The target is a TIGR02453 family protein from Sporocytophaga, and the chain shown may be one domain of it. Its binding site is made mostly of loops, with some strand and helix, and mixes aromatic side chains with charged ones. The binder is a 63-residue minibinder that lays its first helix across this site, with a long loop and a second helix alongside. The structures are all computed, and every gain, loss or tie in binding is likewise an estimate rather than a measurement.

Target sequence: MTKDLLKFLTQLKKNNNKEWFDKNRTTYDALRKDFVAFVQVVINDIADFDDKVKSIEAKNTIFRINRDIRFSKDKTPYKKNFSAFISIKGRKSFGPGYYIHIQPGDESFVAGGVYMPEKGMLEKIRQEIDYNGKSLSKILSKASFKNTFGEMEGEKLIRAPKGYDEENPHIDLLKYKSFIVSKAITDKEIEEGKLKGLLKKYSKEMLPFIEFLYPAVIEE

Starting binder: MLSREEAIRREAAYPMLLEIYFLRALDAQGIDPDDVDYDDIDYSDVPGYSPDEVREFLAQFFP

Folding the sequences together gives this model.
């Protein structure tokens, strides 16, 4: 299944137009069904340690292959990936959740957290960091966590966010605009059949980070 | 100075954010995303998903 995903996407990258896609639509439809089934297995694996995801149906996590190109310099009609977002807030939200991205050329990854939250959600996350930032610092500095994900990703403010000062003990965390960690997955790992095991492993490792973020969004 | 990995993830984020907003617009109209013909869609016909509304949404993330 996963080798065929990479093979299809490699051909799509070379032939990213409606004519080619229509000729290969039967293959795409079969692979989409396989990907939905695979994501359901991943959801069930994550549910072993994150009970909040157990009722999520994989069909509601999958992003479409089509692109809305009206606002992009890149006018190719199709995405070059299969992707899913597993979140208690659904795929219509910014998280927190687990993001799966399958893209050939060693561009696959798993990510977790909240990507580019809207202003209200960002304010709530910062309140949680202000109140409980020592706990977040411990999560991010745990050896296994740091060896897996490195540093939290994303743009940071140069100065303290509005309502906070530069002397805040958690100021470095407060300056983030997104709260995400990620781990790359190679084509070789996927082709060797390791994808399921790696997704479970990395999702379990990021769980304390996801749990830190849940209070900011559950009261929505 | 984005790393290669960070640049890949940032490029993936733009279509994802756009799709999130689109799915919200469909949900507000009670439209099942699986019932949409994406090959022939006219996005200007989707209430709540006008070009100006989408640009305003995206500007929150990509000023």
């Amino acid at each position: 299944m996963t080798k065929d995903l990479l093979k299809f996407l490699t051909q799509l990258k070379k032939n990213n137009n409606k004519e080619w896609f229509d000729k290969n639509r039967t293959t795409y439809d079969a692979l989409r069904k396989d990907f939905v089934a695979f994501v359901q297995v991943v959801i069930n694996d994550i549910a072993d340690f994150d009970d909040k995801v157990k009722s999520i149906e994989a069909k509601n996590t999958i992003f479409r292959i089509n692109r809305d190109i009206r606002f992009s310099k890149d006018k190719t009609p199709y995405k070059k990936n299969f992707s899913a977002f597993i979140s208690i807030k659904g795929r219509k939200s910014f998280g927190p959740g687990y993001y799966i991205h399958i893209q050939p050329g060693d561009e696959s990854f798993v990510a977790g957290g909240v990507y580019m939250p809207e202003k209200g959600m960002l304010e709530k996350i910062r309140q949680e960091i202000d109140y409980n930032g020592k706990s977040l610092s411990k999560i991010l500095s745990k050896a296994s966590f740091k060896n897996t994900f490195g540093e939290m990703e994303g743009e940071k403010l140069i100065r303290a966010p509005k309502g906070y000062d530069e002397e805040n003990p958690h100021i470095d965390l407060l300056k983030y605009k997104s709260f995400i960690v990620s781990k790359a997955i190679t084509d070789k790992e996927i082709e060797e059949g390791k994808l399921k095991g790696l997704l479970k492993k990395y999702s379990k490792e990021m769980l304390p980070f996801i749990e830190f973020l849940y209070p900011a969004v559950i009261e929505e | 100075m984005l790393s290669r990995e960070e640049a890949i993830r940032r490029e993936a984020a733009y279509p994802m954010l756009l799709e999130i907003y689109f799915l919200r617009a469909l949900d507000a109209q009670g439209i099942d995303p699986d019932d949409v013909d994406y090959d022939d869609i006219d996005y200007s016909d989707v209430p709540g998903y006008s070009p100006d509304e989408v640009r305003e949404f995206l500007a929150q993330f990509f000023p």

Each trial modifies the parent sequence, meaning the best design so far, and is compared with it. Substitutions are always in the binder.

## Trial 1: R4I and E6Q

Early in helix 1, R4 forms a salt bridge with target E107 and a hydrogen bond to the target's G105 backbone, while E6 bonds to its G154 backbone. The call for R4I with E6Q is that predicted binding is flat, so the parent stays. I4 makes no steady contact, Q6 only grazes target E153, and the pose shifts. New packing, including binder A12 against target F109, may offset the lost polar contacts.

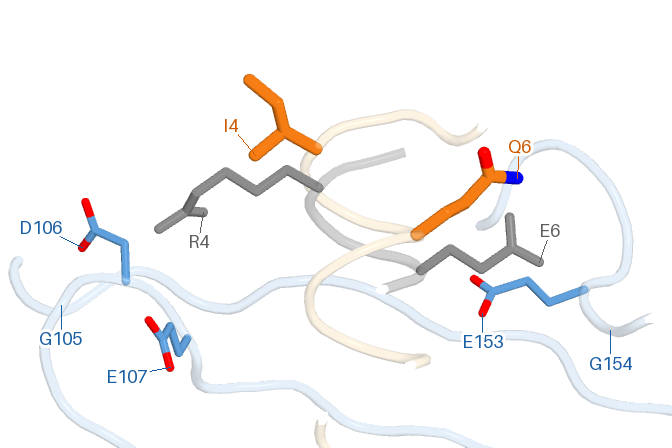
R4I and E6Q near target G105, E107, E153 and G154, with old side chains gray, new ones orange and target residues blue. These views use one predicted model apiece and draw its polar contacts as dashes; the text goes by what most predictions agree on, which may be fewer bonds.

## Trial 2: Q60E

Q60, in helix 2, just brushes target E118. Given Q60E, the model expects diminished binding, and the substitution is dropped. The variant has no reliable pose to inspect, though repulsion between the new carboxylate and E118 is plausible.

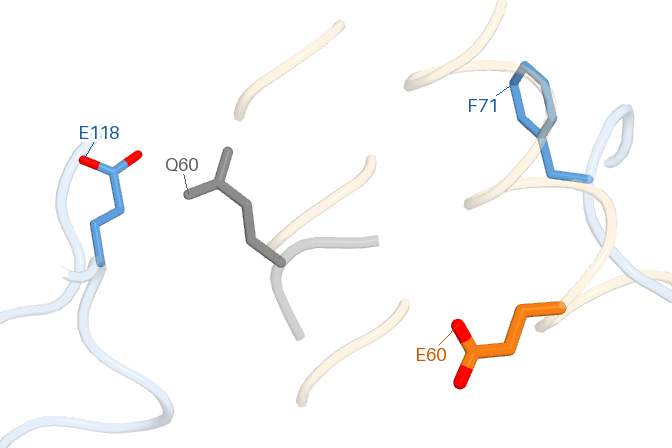
Q60E, laid onto the parent's pose, with target F71 and E118.

## Trial 3: Y43E

Y43, in the long loop, hydrogen-bonds to target R64 and lies against target D68 and R70. With Y43E, the binder is predicted to bind about as strongly as the parent, which is retained. E43 forms a salt bridge with R64 but sits close to the like-charged D68, and these effects may cancel.

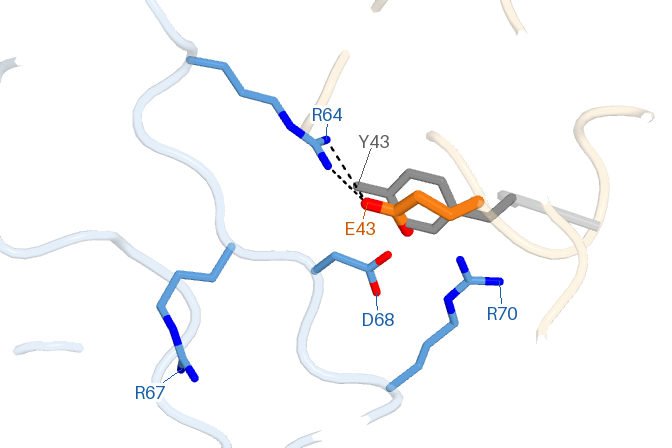
Y43E among target R64, R67, D68 and R70.

## Trial 4: D34G

D34 is a loop residue in marginal contact with target R32. For D34G, predicted binding is down, and the parent stands. The variant cannot be placed with confidence. So faint a contact explains little, but glycine may loosen the loop.

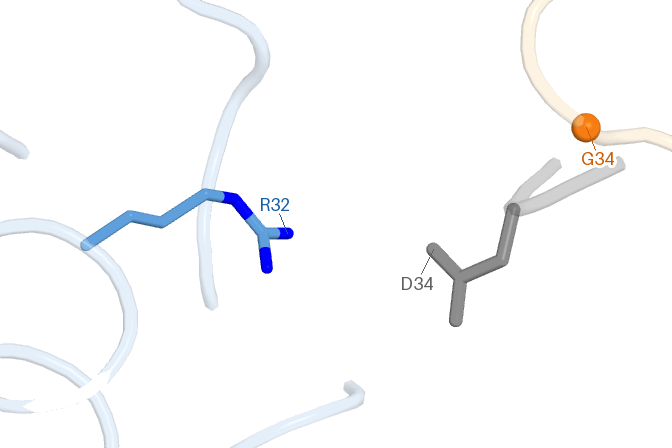
D34G beside target R32.

## Trial 5: P15F

P15 lies within helix 1 and hardly reaches target K79. Given P15F, binding is expected to improve, and this becomes the parent sequence. F15 rests against target R67 and K79, whose long aliphatic stems suit a hydrophobic partner, and binder A12 now meets target Y99 and F109. The larger side chain probably fills unused space, and removing proline may also steady the helix.

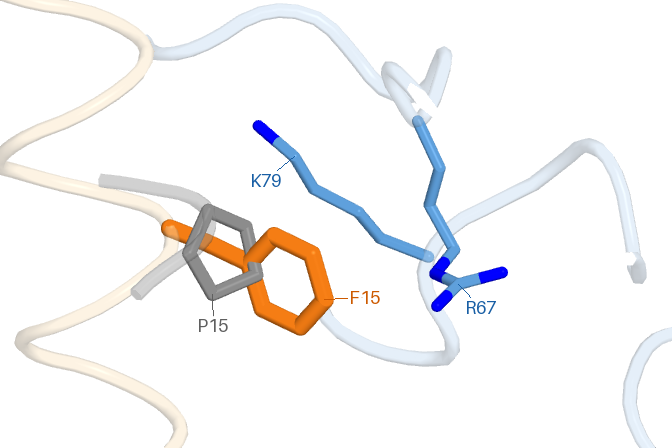
P15F with target R67 and K79.

## Trial 6: A13I

A13, in helix 1, sits against target Y115. The A13I binder is predicted to match the parent and is not taken forward. I13 touches the same tyrosine, while binder M16 loses target F85 and binder E19 loses its salt bridge with target R64. The extra bulk seems to fit without buying anything.

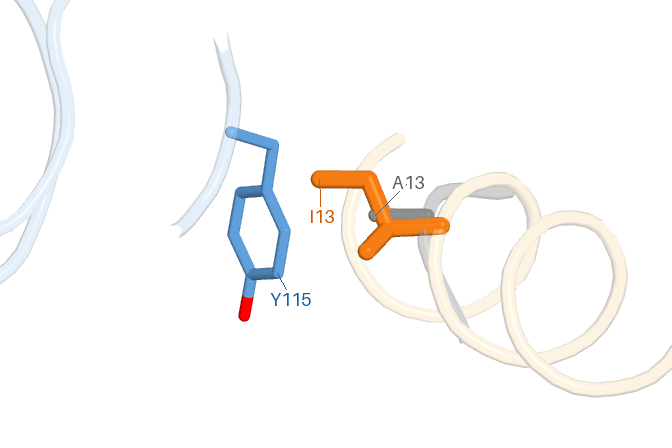
A13I against target Y115.

## Trial 7: E19D

E19, in helix 1, forms salt bridges with target R64 and K79, hydrogen-bonds to the R64 backbone and contacts target F63. The computed call for E19D is that binding is up, so D19 joins the parent sequence. Aspartate gives up the backbone bond but keeps the salt bridges, and neighbouring binder I20 now reaches F63. A shorter acid may let the helix seat better while pairing the same charges with less flexibility to lose.

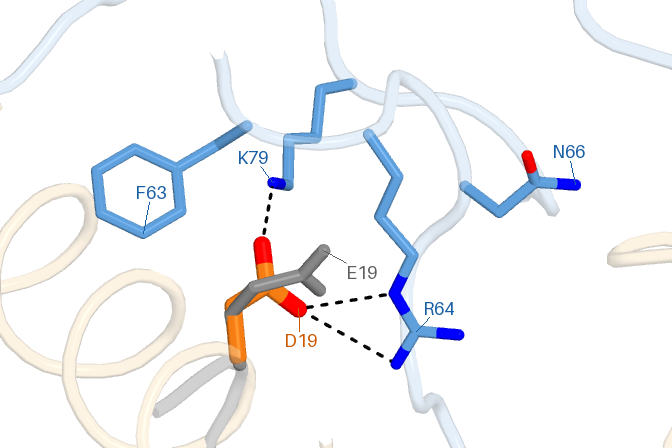
E19D with target F63, R64, N66 and K79.

## Trial 8: D39T and R55Y

Loop residue D39 forms a salt bridge with target R25, hydrogen-bonds to target N66 and Y78, and touches target K18, though the acidic target D22 is close. R55, in helix 2, leans on target F71. Given D39T with R55Y, the model expects greatly diminished binding, and neither is kept. T39 has no lasting contact, whereas Y55 still meets F71. Losing the aspartate's polar network is the likelier cause, but the pair does not isolate it.

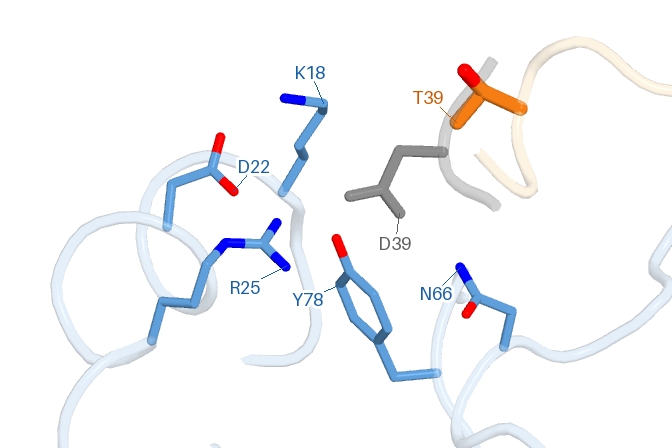
D39T with target K18, D22, R25, N66 and Y78.

## Trial 9: P51E

P51, early in helix 2, skims target R70 and F71. With P51E, predicted binding is about as strong as the parent's, so proline stays. E51 lies against F71 but forms no salt bridge with R70, and binder L18 and Y49 lose their packing on target D68. This looks like an even trade.

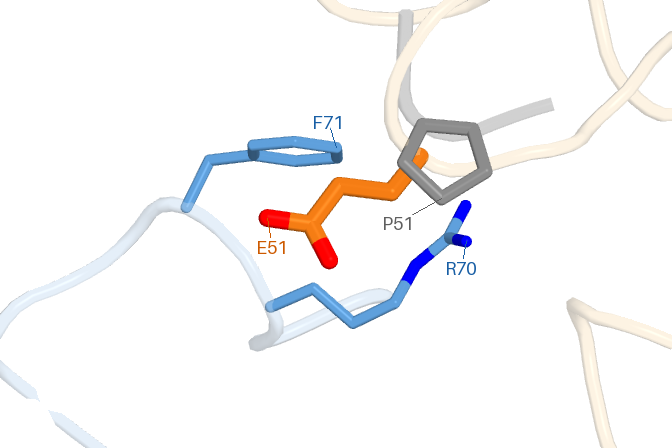
P51E near target R70 and F71.

## Trial 10: I8V and S50T

I8, in helix 1, contacts target E107 and F109, while loop residue S50 scarcely touches target R70. For I8V with S50T, predicted binding is up, and both enter the parent sequence. V8 and T50 make the same contacts as their predecessors, and binder F61 gains packing against target F94. The local contacts do not explain the gain, and neither substitution can be credited alone.

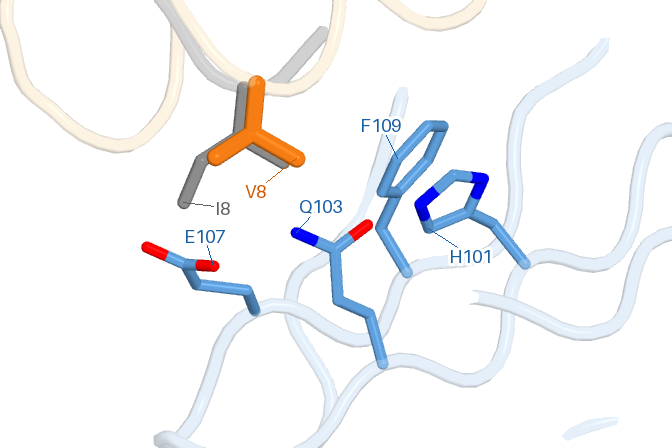
I8V with target H101, Q103, E107 and F109.

## Trial 11: P51E beside T50

P51 still only skims target R70 and F71, but now follows a threonine. Given P51E on this parent, the model expects essentially unaltered binding, and it is again left out. E51 packs against F71 as before, while binder F61 loses target F94. The position appears to accept either residue.

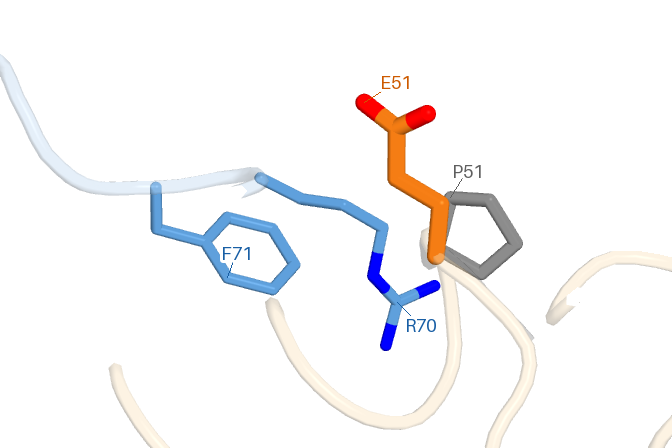
P51E with target R70 and F71.

## Trial 12: Y21F

Y21, in helix 1, rests on target F94. The Y21F binder is predicted to bind far more weakly than the parent and is discarded. F21 holds no steady target contact, binder I20 loses target F63, and binder E11 loses a salt bridge with target R67. Only a hydroxyl has gone, and no hydrogen bond to the target accounts for its importance. It may help position the ring or support the binder's own fold.

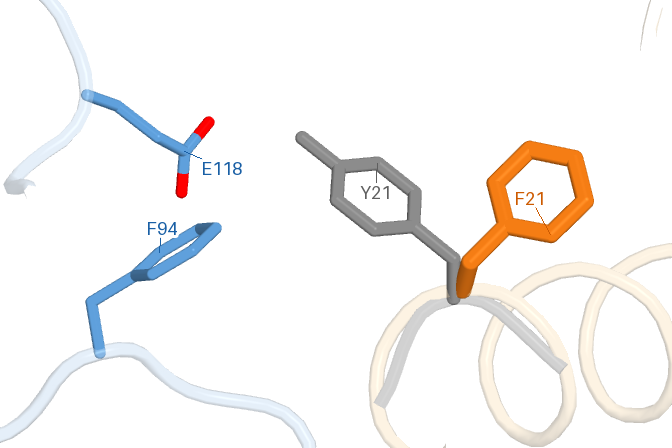
Y21F near target F94 and E118.

## Trial 13: L17Q

L17, a helical turn earlier, also packs against target F94. The call for L17Q is that predicted binding is sharply down, so leucine stays. Q17 contacts target M116 instead, the pose shifts, and binder D19 loses its salt bridge with target R64. A polar amide is probably a poor partner for this hydrophobic patch.

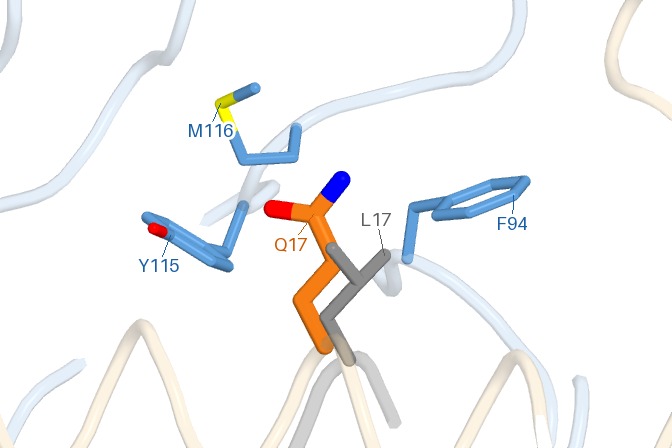
L17Q with target F94, Y115 and M116.

## Trial 14: F15L

In the current parent, F15 lies along target R67. Given F15L, binding is expected to be about the same, and F15 is retained. L15 contacts both R67 and target K79. This suggests that the earlier gain here comes from hydrophobic bulk or the removal of proline, with no need for a ring.

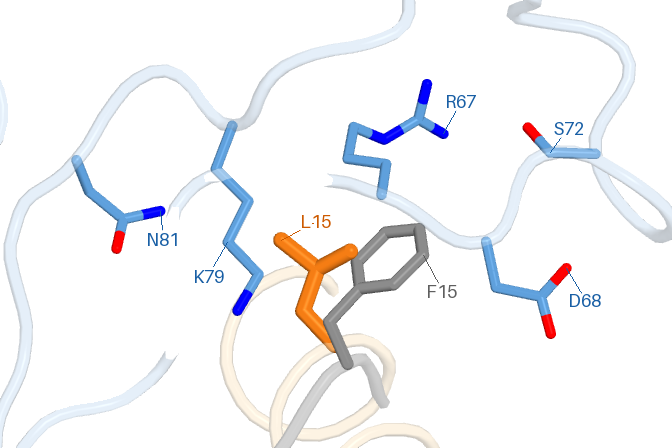
F15L with target R67, D68, S72, K79 and N81.

## Trial 15: F22Y and V54A

F22, in helix 1, lies against target R64, and V54, in helix 2, against target F71. With F22Y and V54A, the binder is predicted to bind more weakly than the parent, and both are dropped. Each new residue keeps its partner, although the salt bridge from binder E11 to target R67 disappears. Alanine may cover F71 less well, or the added hydroxyl may fit poorly; this trial cannot separate the two.

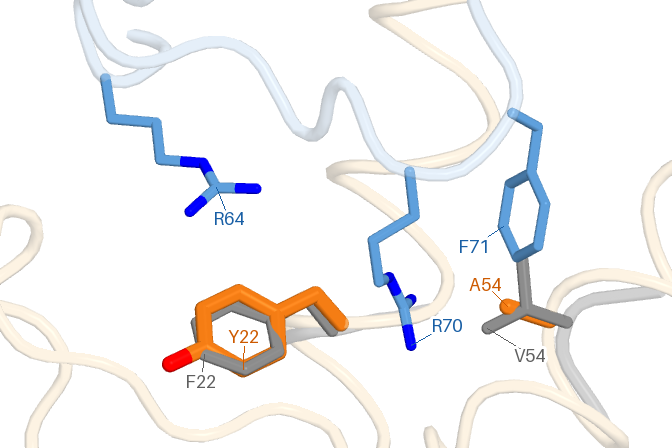
V54A and F22Y with target R64, R70 and F71.

## Trial 16: L17F and P51E

L17 packs against target F94, and P51 grazes target R70 and F71. For L17F with P51E, computed binding is down, leaving the parent in place. F17 still meets F94 and E51 meets F71, but binder E11 again loses its salt bridge with target R67. Since P51E alone is neutral on this parent, suspicion falls on F17, whose ring may be too bulky for the helix to seat as before.

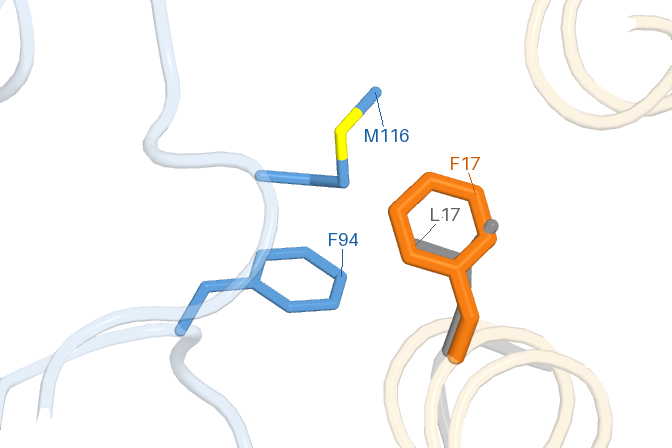
L17F with target F94 and M116.

## Trial 17: L17F and I31L

L17 contacts target F94, while loop residue I31 has no persistent partner on the target. Given L17F with I31L, the model expects much diminished binding, and the parent is kept. F17 spreads across target F94, Y115 and M116, but binder Y21 loses F94, so the new ring may crowd out its neighbour. L31 makes no steady target contact, though it could add to the loss through the binder's fold.

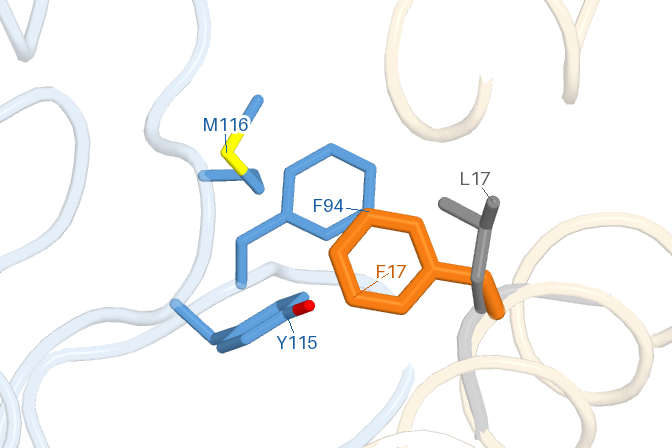
L17F with target F94, Y115 and M116.

## The final design

The best design overall comes from trial 10 and carries I8V, P15F, E19D and S50T. Its interface is modelled with confidence, and it is predicted to bind far better than the starting binder.

Final binder: MLSREEAVRREAAYFMLLDIYFLRALDAQGIDPDDVDYDDIDYSDVPGYTPDEVREFLAQFFP

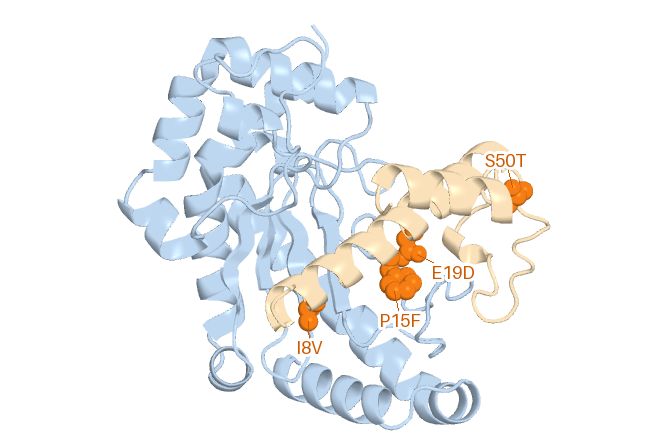
The final complex, with the target pale blue, the binder pale orange and side chains that differ from the start as orange spheres.

## What this target wants

The predictions favor an interface carried by the middle of helix 1. Around target F94, they prefer leucine at binder position 17 and tyrosine at 21. Position 15 suits a sizeable hydrophobic residue, phenylalanine or leucine, along target R67. Position 19 suits a short acid that pairs with target R64 and K79. Binder M16, I20 and L23 cover target F63 in the final model, though none is varied here.

Further out, the predictions favor keeping D39 in its network with target R25, N66 and Y78, and V54 against target F71, although both are tested only in pairs. V8 and T50 are favored together. Positions 4, 6, 13, 43 and 51 tolerate the substitutions tried without predicted gain.

The changes to avoid, on these predictions, are glutamine and probably phenylalanine at position 17, removal of the Y21 hydroxyl, glycine at 34, and an acid at 60 near target E118.